Mutating a minibinder against the STAS/SEC14 domain-containing protein from Lysobacter

Target: MVIEILQVAPHVAAFHFTGQLTGEDYDTCIGAVETKLSLNPRIGIFTDLTGLTGMSAEAMAKDVRYGLGKLGELKRFARSAMVTEREWLARVSSFTGMLVPGIELQTFEPAERDAAMAWVSRPIAPH

Starting binder: DEEIRRLIEAAERALESLIRQFAERSDSGILSADAVEFFFQKTRDLFAQLVIAIRRIRRRRRRDRRRRRRRRRRRR

In silico complex, binder last:
């Protein structure tokens, strides 16, 4: 299940995933992200994964295909904040963010959710 | 452009194969949260490598064009 968080900065697409994420849930996320990209040269992504228990293979495949289709436009994704209780993913995200210049990736613990939203909502300079 | 497209297509095939392998090993084709996290790690590592590779290809092509222009000017 996905819930879009609507009271956010104009340049932010924000989601909370719970339970099992389906292909239909992912289609909802893609639509919201594409809308934000149509209105803003660069966007931030906020993803709350607290309560996520699984993901369908269909949803995983859609995520891969969307990401690959965006490889020429990765600079349009200025920031990504991920909220998760899993420390392993937090450490991996910080390291990977250092390897992809121009994109800021951070992972936050659930207690830091408000800080995550504030960080991703900071103004973004256009490229 | 052709070299970059082939690279992206190869990466897509590799990731789809990995997803099918995970789905075959799970009940009802649902991946656990642990499997999802591992898959996100692998996907992000691959994307980072692809961005670096694409930038190297583009930089090389610009450099080759400049070298051809300089060689033609010398032959005048």
């Amino acid at each position: 299940m996905v819930i879009e968080i609507l009271q956010v900065a104009p340049h932010v697409a924000a989601f909370h995933f719970t339970g099992q994420l389906t292909g239909e849930d992912y289609d909802t996320c893609i639509g919201a992200v594409e809308t934000k990209l149509s209105l803003n040269p660069r966007i931030g992504i906020f993803t709350d994964l607290t309560g996520l228990t699984g993901m369908s293979a269909e949803a995983m495949a859609k995520d891969v295909r969307y990401g690959l289709g965006k490889l020429g436009e990765l600079k349009r994704f200025a920031r990504s904040a991920m909220v998760t209780e899993r420390e392993w993913l937090a450490r991996v995200s910080s390291f990977t963010g250092m390897l992809v210049p121009g994109i800021e990736l951070q992972t936050f613990e659930p207690a830091e959710r408000d800080a995550a939203m504030a960080w991703v909502s900071r103004p973004i300079a256009p490229h | 452009d052709e070299e970059i497209r082939r690279l992206i297509e190869a990466a897509e095939r590799a990731l789809e194969s990995l997803i099918r392998q995970f789905a075959e090993r799970s009940d009802s084709g649902i991946l656990s949260a642990d499997a999802v996290e591992f898959f996100f790690q692998k996907t992000r590592d691959l994307f980072a490598q692809l961005v670096i590779a694409i930038r190297r290809i583009r930089r090389r092509r610009r450099r080759d064009r400049r070298r051809r222009r300089r060689r033609r000017r010398r032959r005048r």

Every structure and every statement about binding here comes from computer prediction; nothing was tested at the bench.

1. The first candidate carried Leu15→Lys, on the binder's first helix. The starting binder served as the baseline, and in its model Leu15 rested against the target's Val64, one greasy side chain against another. With lysine there, the candidate was expected to be a weaker binder, so the baseline stayed as it was. The model did not place Lys15 reliably enough to describe any new contacts. A likely reason is that lysine brings a positive charge to a spot where the target offers an apolar valine.

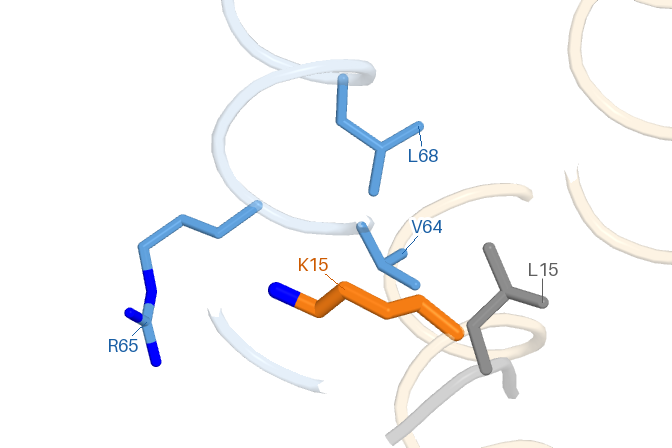
Close-up of Leu15→Lys, with the old side chain in gray, the new one in orange and the target's Val64, Arg65 and Leu68 in blue. Only one of the repeated predictions is pictured each time, with dashes for its possible hydrogen bonds; a bond that most other predictions lack is treated as absent in the text.

2. Arg44→Leu came next, on the binder's second helix. In the baseline, Arg44 made a hydrogen bond to the target's Ser93. Predicted binding was about the same, and the mutation was not kept. Leu44 lay against the target's Val92 and Phe95 instead. Around it, the binder's Glu37 exchanged its contacts with the target's Arg86 for a salt bridge to Arg91, and the binder's Asp34 lost its own salt bridge to Arg86. Apolar contact may have made up for the lost polar one, since this stretch of the target offers both kinds of partner.

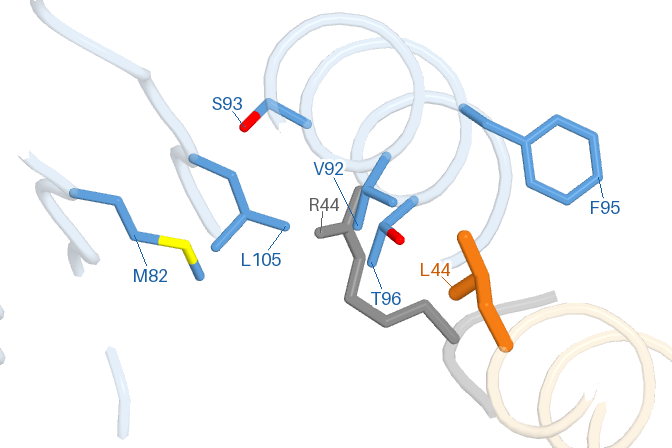
Close-up of Arg44→Leu, with the target's Met82, Val92, Ser93, Phe95, Thr96 and Leu105.

3. The next candidate tested Ala11→Tyr, on the first helix. Ala11 had no lasting contact with the target in the baseline model. The larger aromatic residue left predicted binding roughly level, and the baseline did not change. Tyr11 found no lasting partner on the target either, so its extra size appears to have gone unused. The one recorded difference was elsewhere: Arg44 of the binder no longer formed its hydrogen bond to the target's Ser93.

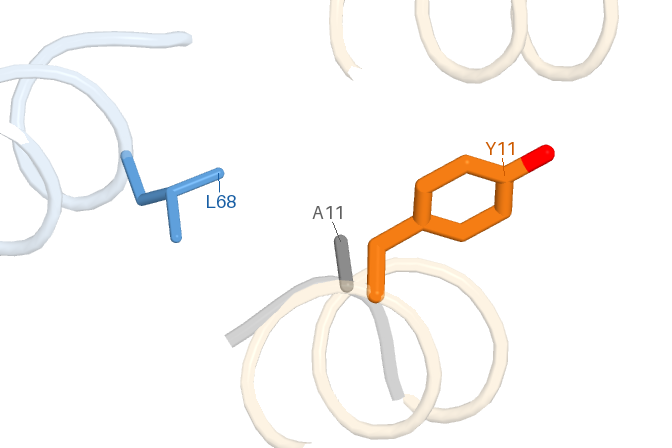
Close-up of Ala11→Tyr, with the target's Leu68.

4. Position 44 was then revisited with Arg44→Ser, again replacing a residue that hydrogen-bonded to the target's Ser93. This candidate was expected to bind about as well as the baseline, which was retained. The short Ser44 made a hydrogen bond to the target's Thr96. Nearby, the binder's Phe40 gained contact with Trp88 and its Ala48 with Leu99, while Asp34 lost its salt bridge to Arg86. Serine is small and uncharged but still polar, which probably let it swap one hydrogen bond for another.

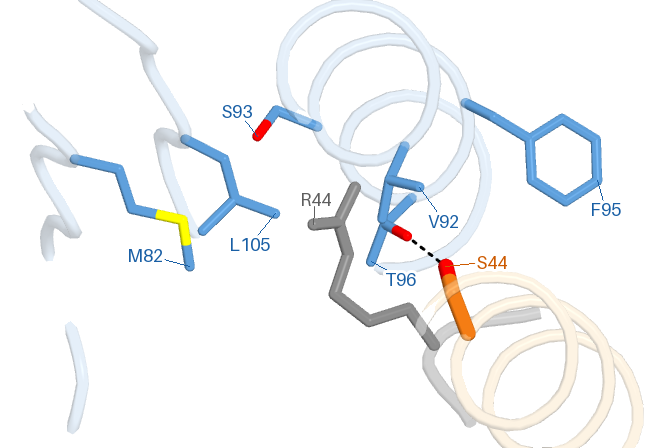
Close-up of Arg44→Ser, with the target's Met82, Val92, Ser93, Phe95, Thr96 and Leu105.

5. Thr43→Leu changed the neighboring residue on the second helix. Thr43 made no lasting contact with the target in the baseline. Predicted binding was weaker with leucine, and threonine was kept. The new side chain could not be placed with confidence, so there are no contacts from which to explain the drop. All that can be said is that a larger, greasier residue was not favored here.

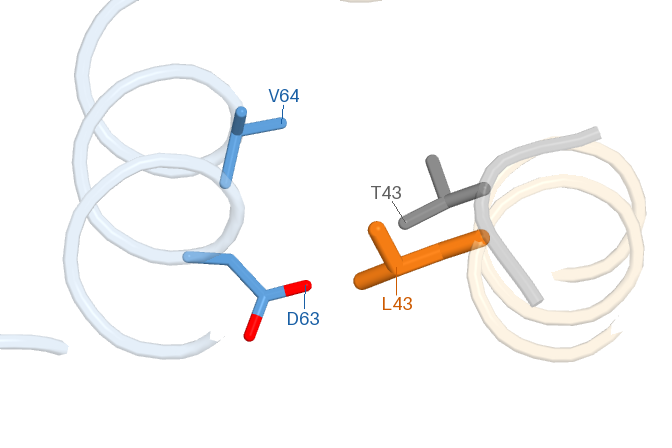
Close-up of Thr43→Leu, with the target's Asp63 and Val64.

6. Gln41→Ile was the next mutation, also on the second helix. In the baseline, Gln41 lay against the target's Trp88 and Val92, a polar side chain among apolar neighbors. The candidate was expected to be a much stronger binder, and Ile41 was carried forward into a new baseline. Ile41 sat against the target's Leu89. Phe40 of the binder gained contacts with Phe17 and Asp63, and Asp34 now rested on Arg86, although Arg44 gave up its hydrogen bond to Ser93. The likely reason is polarity: isoleucine suits an apolar patch better than glutamine does.

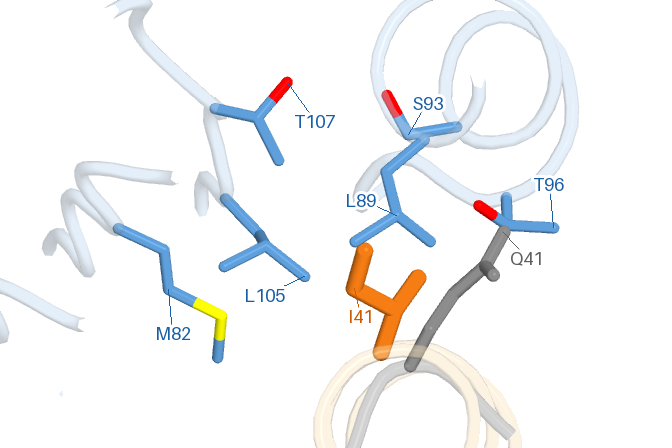
Close-up of Gln41→Ile, the old binder laid onto the new pose, with the target's Met82, Leu89, Ser93, Thr96, Leu105 and Thr107.

7. With Ile41 in place, the next candidate carried Arg44→Gln. In this new baseline, Arg44 formed a salt bridge with the target's Asp63 rather than a hydrogen bond to Ser93. Predicted binding was weaker, and Arg44 stayed. Gln44 made only slight contact with the target's Met82, Thr96 and Leu105. Phe40 also lost its contact with Asp63, and Ile52 of the binder lost its contact with Val100. Glutamine has no charge to pair with Asp63, which probably contributed. Leucine and serine had cost little at this position, but they were tried before Ile41 was present, when Arg44 had no such salt bridge.

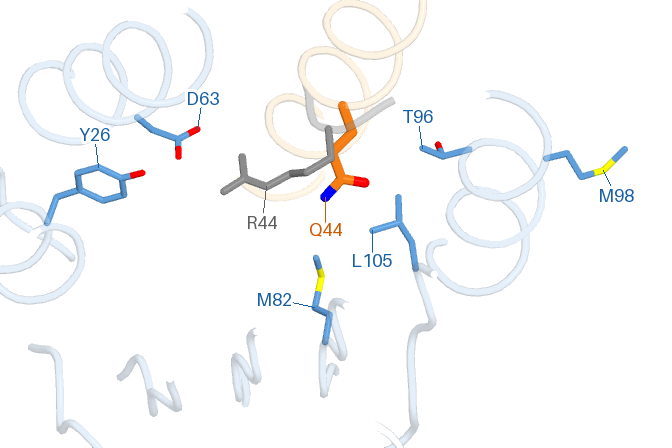
Close-up of Arg44→Gln, with the target's Tyr26, Asp63, Met82, Thr96, Met98 and Leu105.

8. Glu16→Leu moved attention back to the first helix. Glu16 formed a salt bridge with the target's Arg65, so the mutation gave up an attractive charge pair. Even so, the candidate was expected to be a stronger binder, and Leu16 joined Ile41 in the baseline. Leu16 lay against the target's Ala61, and Ala48 of the binder gained contact with Leu99. Apolar contact with the alanine may have been worth more than the charge pair at this position.

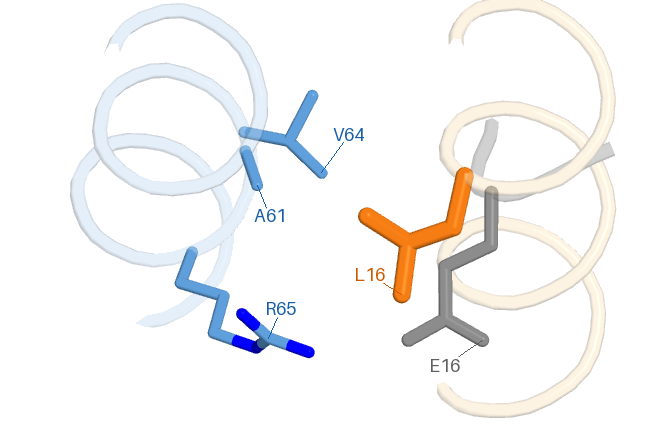
Close-up of Glu16→Leu, with the target's Ala61, Val64 and Arg65.

9. The next mutation was Ala33→Ile, at the start of the second helix. Ala33 touched the target's Leu52 and Thr53, and its backbone hydrogen-bonded to the backbone of Thr53. There was no clear change in predicted binding, and alanine was retained. Ile33 kept all of those contacts and reached Arg86 and Trp88 as well. Meanwhile, Glu37 of the binder lost its hydrogen bond to Thr84 and its contact with Leu49. The gains from a larger side chain may simply have been offset by those losses.

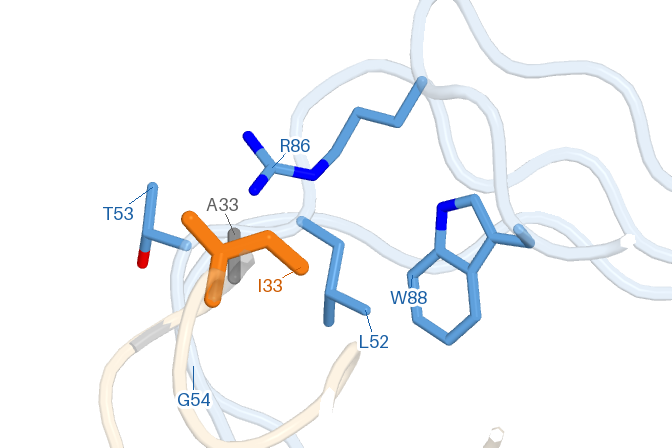
Close-up of Ala33→Ile, with the target's Leu52, Thr53, Gly54, Arg86 and Trp88.

10. Phe40→Leu followed, in the middle of the second helix. In the baseline, Phe40 lay against the target's Leu49, Met55 and Asp63. Predicted binding held about level, and phenylalanine stayed. Leu40 made only light contact with Asp63 and Met82, as might be expected of a smaller side chain. Ile41 of the binder picked up contact with Leu105, which may have compensated in part.

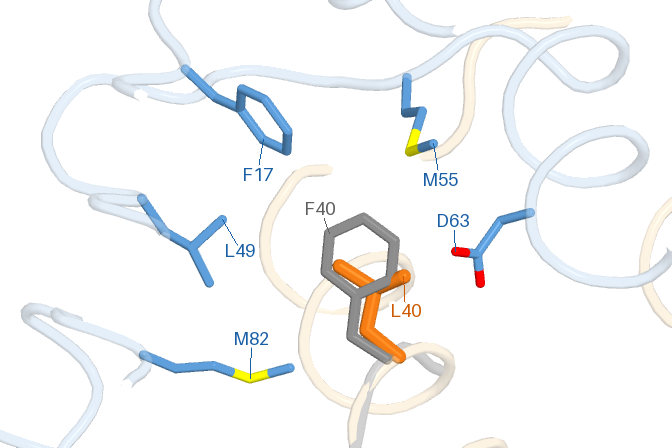
Close-up of Phe40→Leu, with the target's Phe17, Leu49, Met55, Asp63 and Met82.

11. Leu31→Pro altered the loop between the binder's two helices. Leu31 touched the target's Ala57 and Met60, and its backbone formed a hydrogen bond with the backbone of Met55. The candidate was expected to bind more strongly, and Pro31 was added to Leu16 and Ile41 in the baseline. Pro31 kept the backbone hydrogen bond and the contact with Met60 but lost the one with Ala57. Other contacts shifted: Ile8 gained Leu68 and Ile41 gained Val92, while Ile30 lost Gly54 and Ser56. The contacts do not clearly explain the gain. Proline stiffens a backbone, and that may have helped to hold the loop in shape.

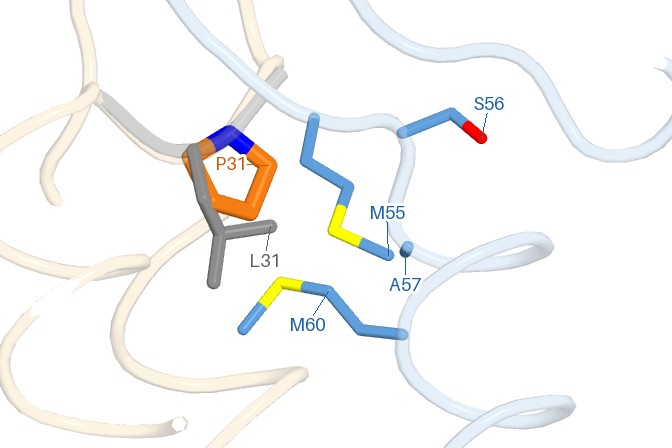
Close-up of Leu31→Pro, with the target's Met55, Ser56, Ala57 and Met60.

12. Asp45→Glu lengthened an acidic side chain on the second helix. Asp45 hydrogen-bonded to the target's Thr96 and lay against it. Predicted binding was essentially unchanged, so aspartate was kept. Glu45 turned to Ser94, with hydrogen bonds to both that residue's backbone and its side chain. The mutation kept the negative charge and the ability to hydrogen-bond, which probably explains why a change of partner mattered so little.

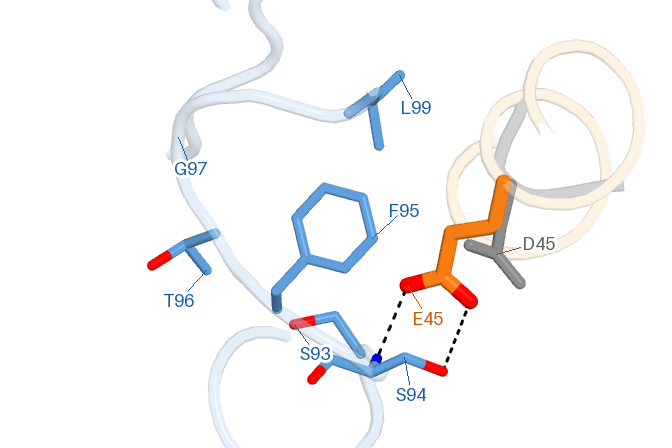
Close-up of Asp45→Glu, with the target's Ser93, Ser94, Phe95, Thr96, Gly97 and Leu99.

13. The next candidate had Phe47→Leu, farther along the second helix. Phe47 rested on the target's Gly67, Leu68 and Leu71. The candidate was expected to bind about as well as the baseline, where phenylalanine remained. Leu47 held all three contacts and added Leu74. Both side chains are apolar, and the aromatic ring does not seem to be essential here.

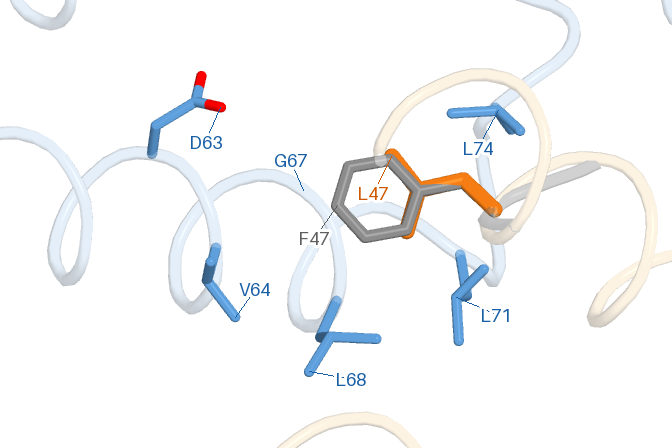
Close-up of Phe47→Leu, with the target's Asp63, Val64, Gly67, Leu68, Leu71 and Leu74.

14. Glu12→Trp placed a large aromatic residue on the first helix. In the current baseline, Glu12 formed a salt bridge with the target's Arg65 and also touched Leu68. Predicted binding was much weaker, and glutamate was kept. Trp12 did touch Val64, Arg65 and Leu68, but the salt bridge was gone. Two neighbors on the binder lost contacts too: Ile8 with Leu68 and Leu16 with Ala61. Tryptophan's bulk, together with the missing negative charge, may be to blame.

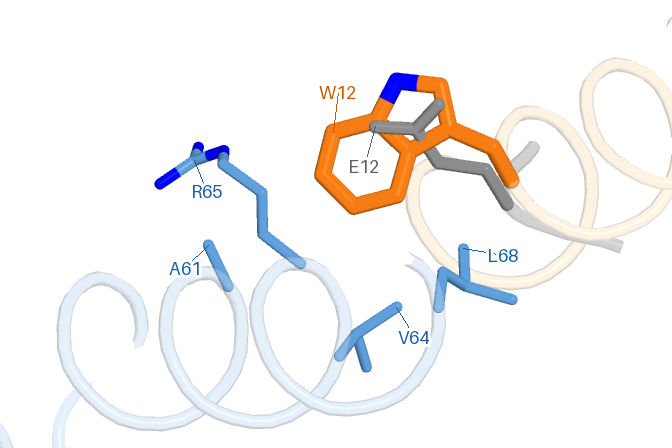
Close-up of Glu12→Trp, with the target's Ala61, Val64, Arg65 and Leu68.

15. Lys42→Met removed a positive charge from the second helix. Lys42 made only slight contact with the target's Val92. Predicted binding stayed about where it was, and lysine remained. Met42 had no lasting contact with the target, while Glu37 lost its contact with Leu89 and Ile41 its contact with Val92. A residue so little involved with the target probably has little influence on binding.

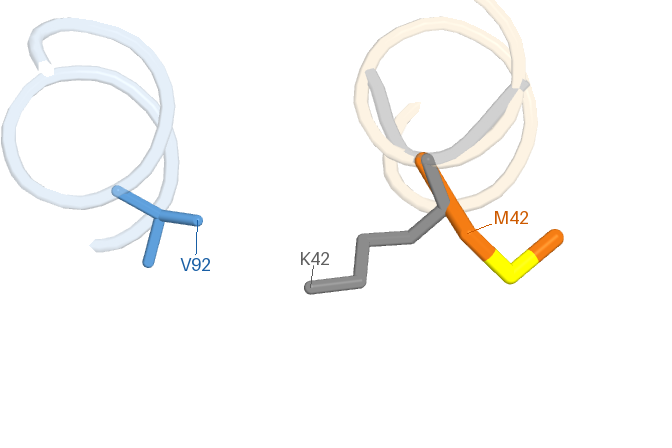
Close-up of Lys42→Met, with the target's Val92.

16. Asp34→Val was tried near the start of the second helix. Asp34 lay against the target's Arg86 and formed a salt bridge with it. The candidate was expected to be neither clearly stronger nor clearly weaker, and aspartate stayed in the baseline. Val34 still touched Arg86, though without the charge pair, and Ile41 lost its contact with Val92. The binder's Glu37 also pairs with Arg86 in the baseline, which may make the charge at position 34 partly redundant.

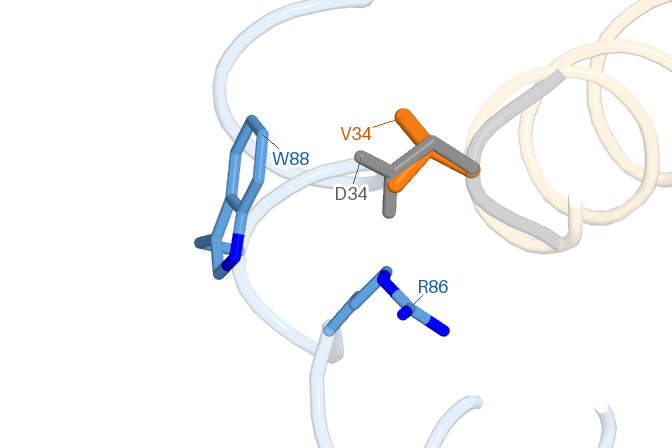
Close-up of Asp34→Val, with the target's Arg86 and Trp88.

17. Ile30→Leu was a subtle mutation in the loop, next to Pro31. Ile30 touched the target's Gln20 and Met55. Despite the similarity of the two side chains, predicted binding was much weaker, and isoleucine was kept. Leu30 lay against Met55 and Met60, and its backbone formed a hydrogen bond with the backbone of Met55. Pro31 lost its own backbone hydrogen bond to Met55, and Ala33 lost its contact with Leu52. The loop evidently met the target differently, but with contacts both gained and lost, the size of the drop remains unexplained.

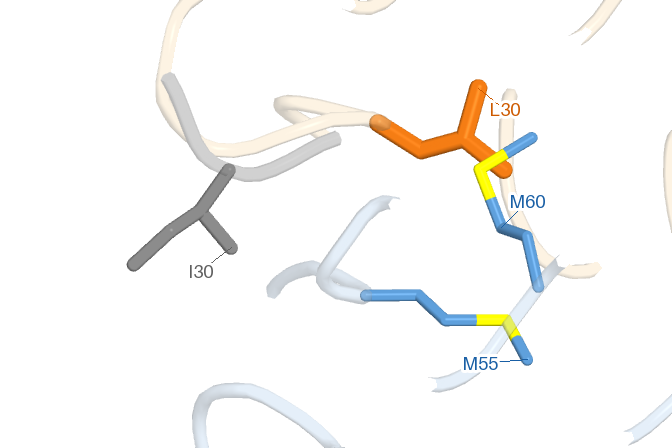
Close-up of Ile30→Leu, the old binder laid onto the new pose, with the target's Met55 and Met60.

18. Phe47→Tyr returned to a position already tried with leucine. Phe47 was still resting on the target's Gly67, Leu68 and Leu71. Predicted binding was again about the same, and phenylalanine was retained. Tyr47 kept those contacts, added Leu74, and made a hydrogen bond to the backbone of Val64. Elsewhere, Ile8 lost Leu68, Ile19 lost Ala61 and Ile41 lost Val92. Tyrosine keeps the aromatic ring and adds a polar group, and any benefit from that may have been canceled by the losses around it.

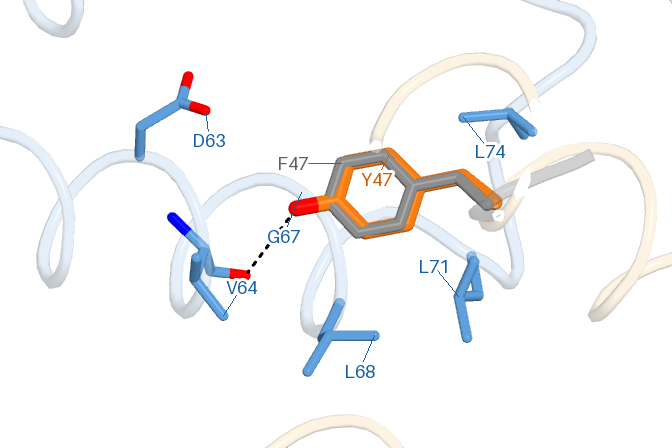
Close-up of Phe47→Tyr, with the target's Asp63, Val64, Gly67, Leu68, Leu71 and Leu74.

19. Gln49→Met replaced a polar residue late in the second helix. Gln49 lay against the target's Thr96. Predicted binding did not move noticeably, and glutamine stayed. Met49 made only a light contact with Leu99. Phe38 gained contact with Val92, and Lys42 made a hydrogen bond to the backbone of Ser93, but Ile19, Val36 and Ile52 each lost a contact. Unlike at position 41, trading glutamine for an apolar residue brought no predicted gain, perhaps because methionine found so little to touch.

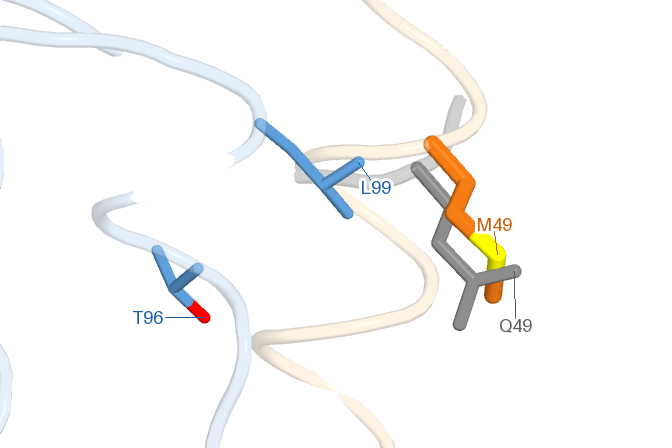
Close-up of Gln49→Met, with the target's Thr96 and Leu99.

The best design overall was therefore the starting binder with Gln41→Ile, Glu16→Leu and Leu31→Pro. It was expected to be a much stronger binder than the start.

Final binder: DEEIRRLIEAAERALLSLIRQFAERSDSGIPSADAVEFFFIKTRDLFAQLVIAIRRIRRRRRRDRRRRRRRRRRRR

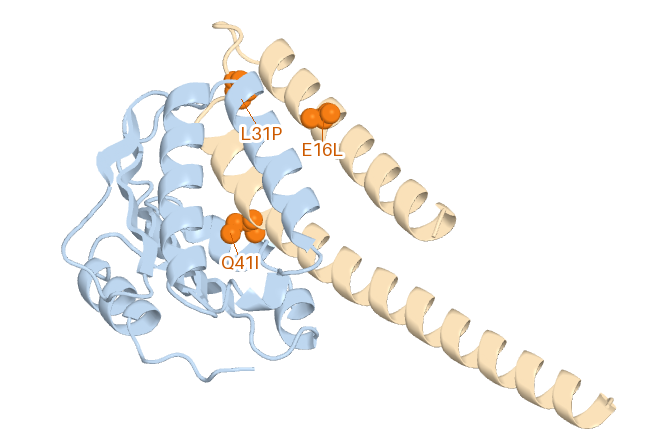
The whole final complex, with the target in pale blue, the binder in pale orange and the side chains that differ from the start as orange spheres.

What this target seems to want is a two-helix binder with apolar residues at the center of the contact and charges only where they have a partner. On the first helix, the predictions favor leucine at positions 15 and 16, facing the target's Val64 and Ala61, and glutamate at 12, facing Arg65. Lysine at 15 and tryptophan at 12 are best avoided. In the loop, they favor isoleucine at 30 and proline at 31; even leucine in place of Ile30 carried a large predicted cost.

On the second helix, isoleucine at 41 gave the clearest gain, among the target's Met82, Leu89 and Val92. Arginine at 44 is the safer choice once Ile41 is present, because it can pair with Asp63, although leucine and serine were tested there only in the earlier baseline. Position 47 needs an apolar surface against Gly67, Leu68 and Leu71, but phenylalanine, leucine and tyrosine all served about equally. Leucine at 43 is best avoided, for reasons the models do not show.

Positions 11, 33, 34, 40, 42, 45 and 49 tolerated the single replacement tried at each, so they are reasonable places to adjust other properties. Each was tested alone, however, and combinations of those replacements remain untried.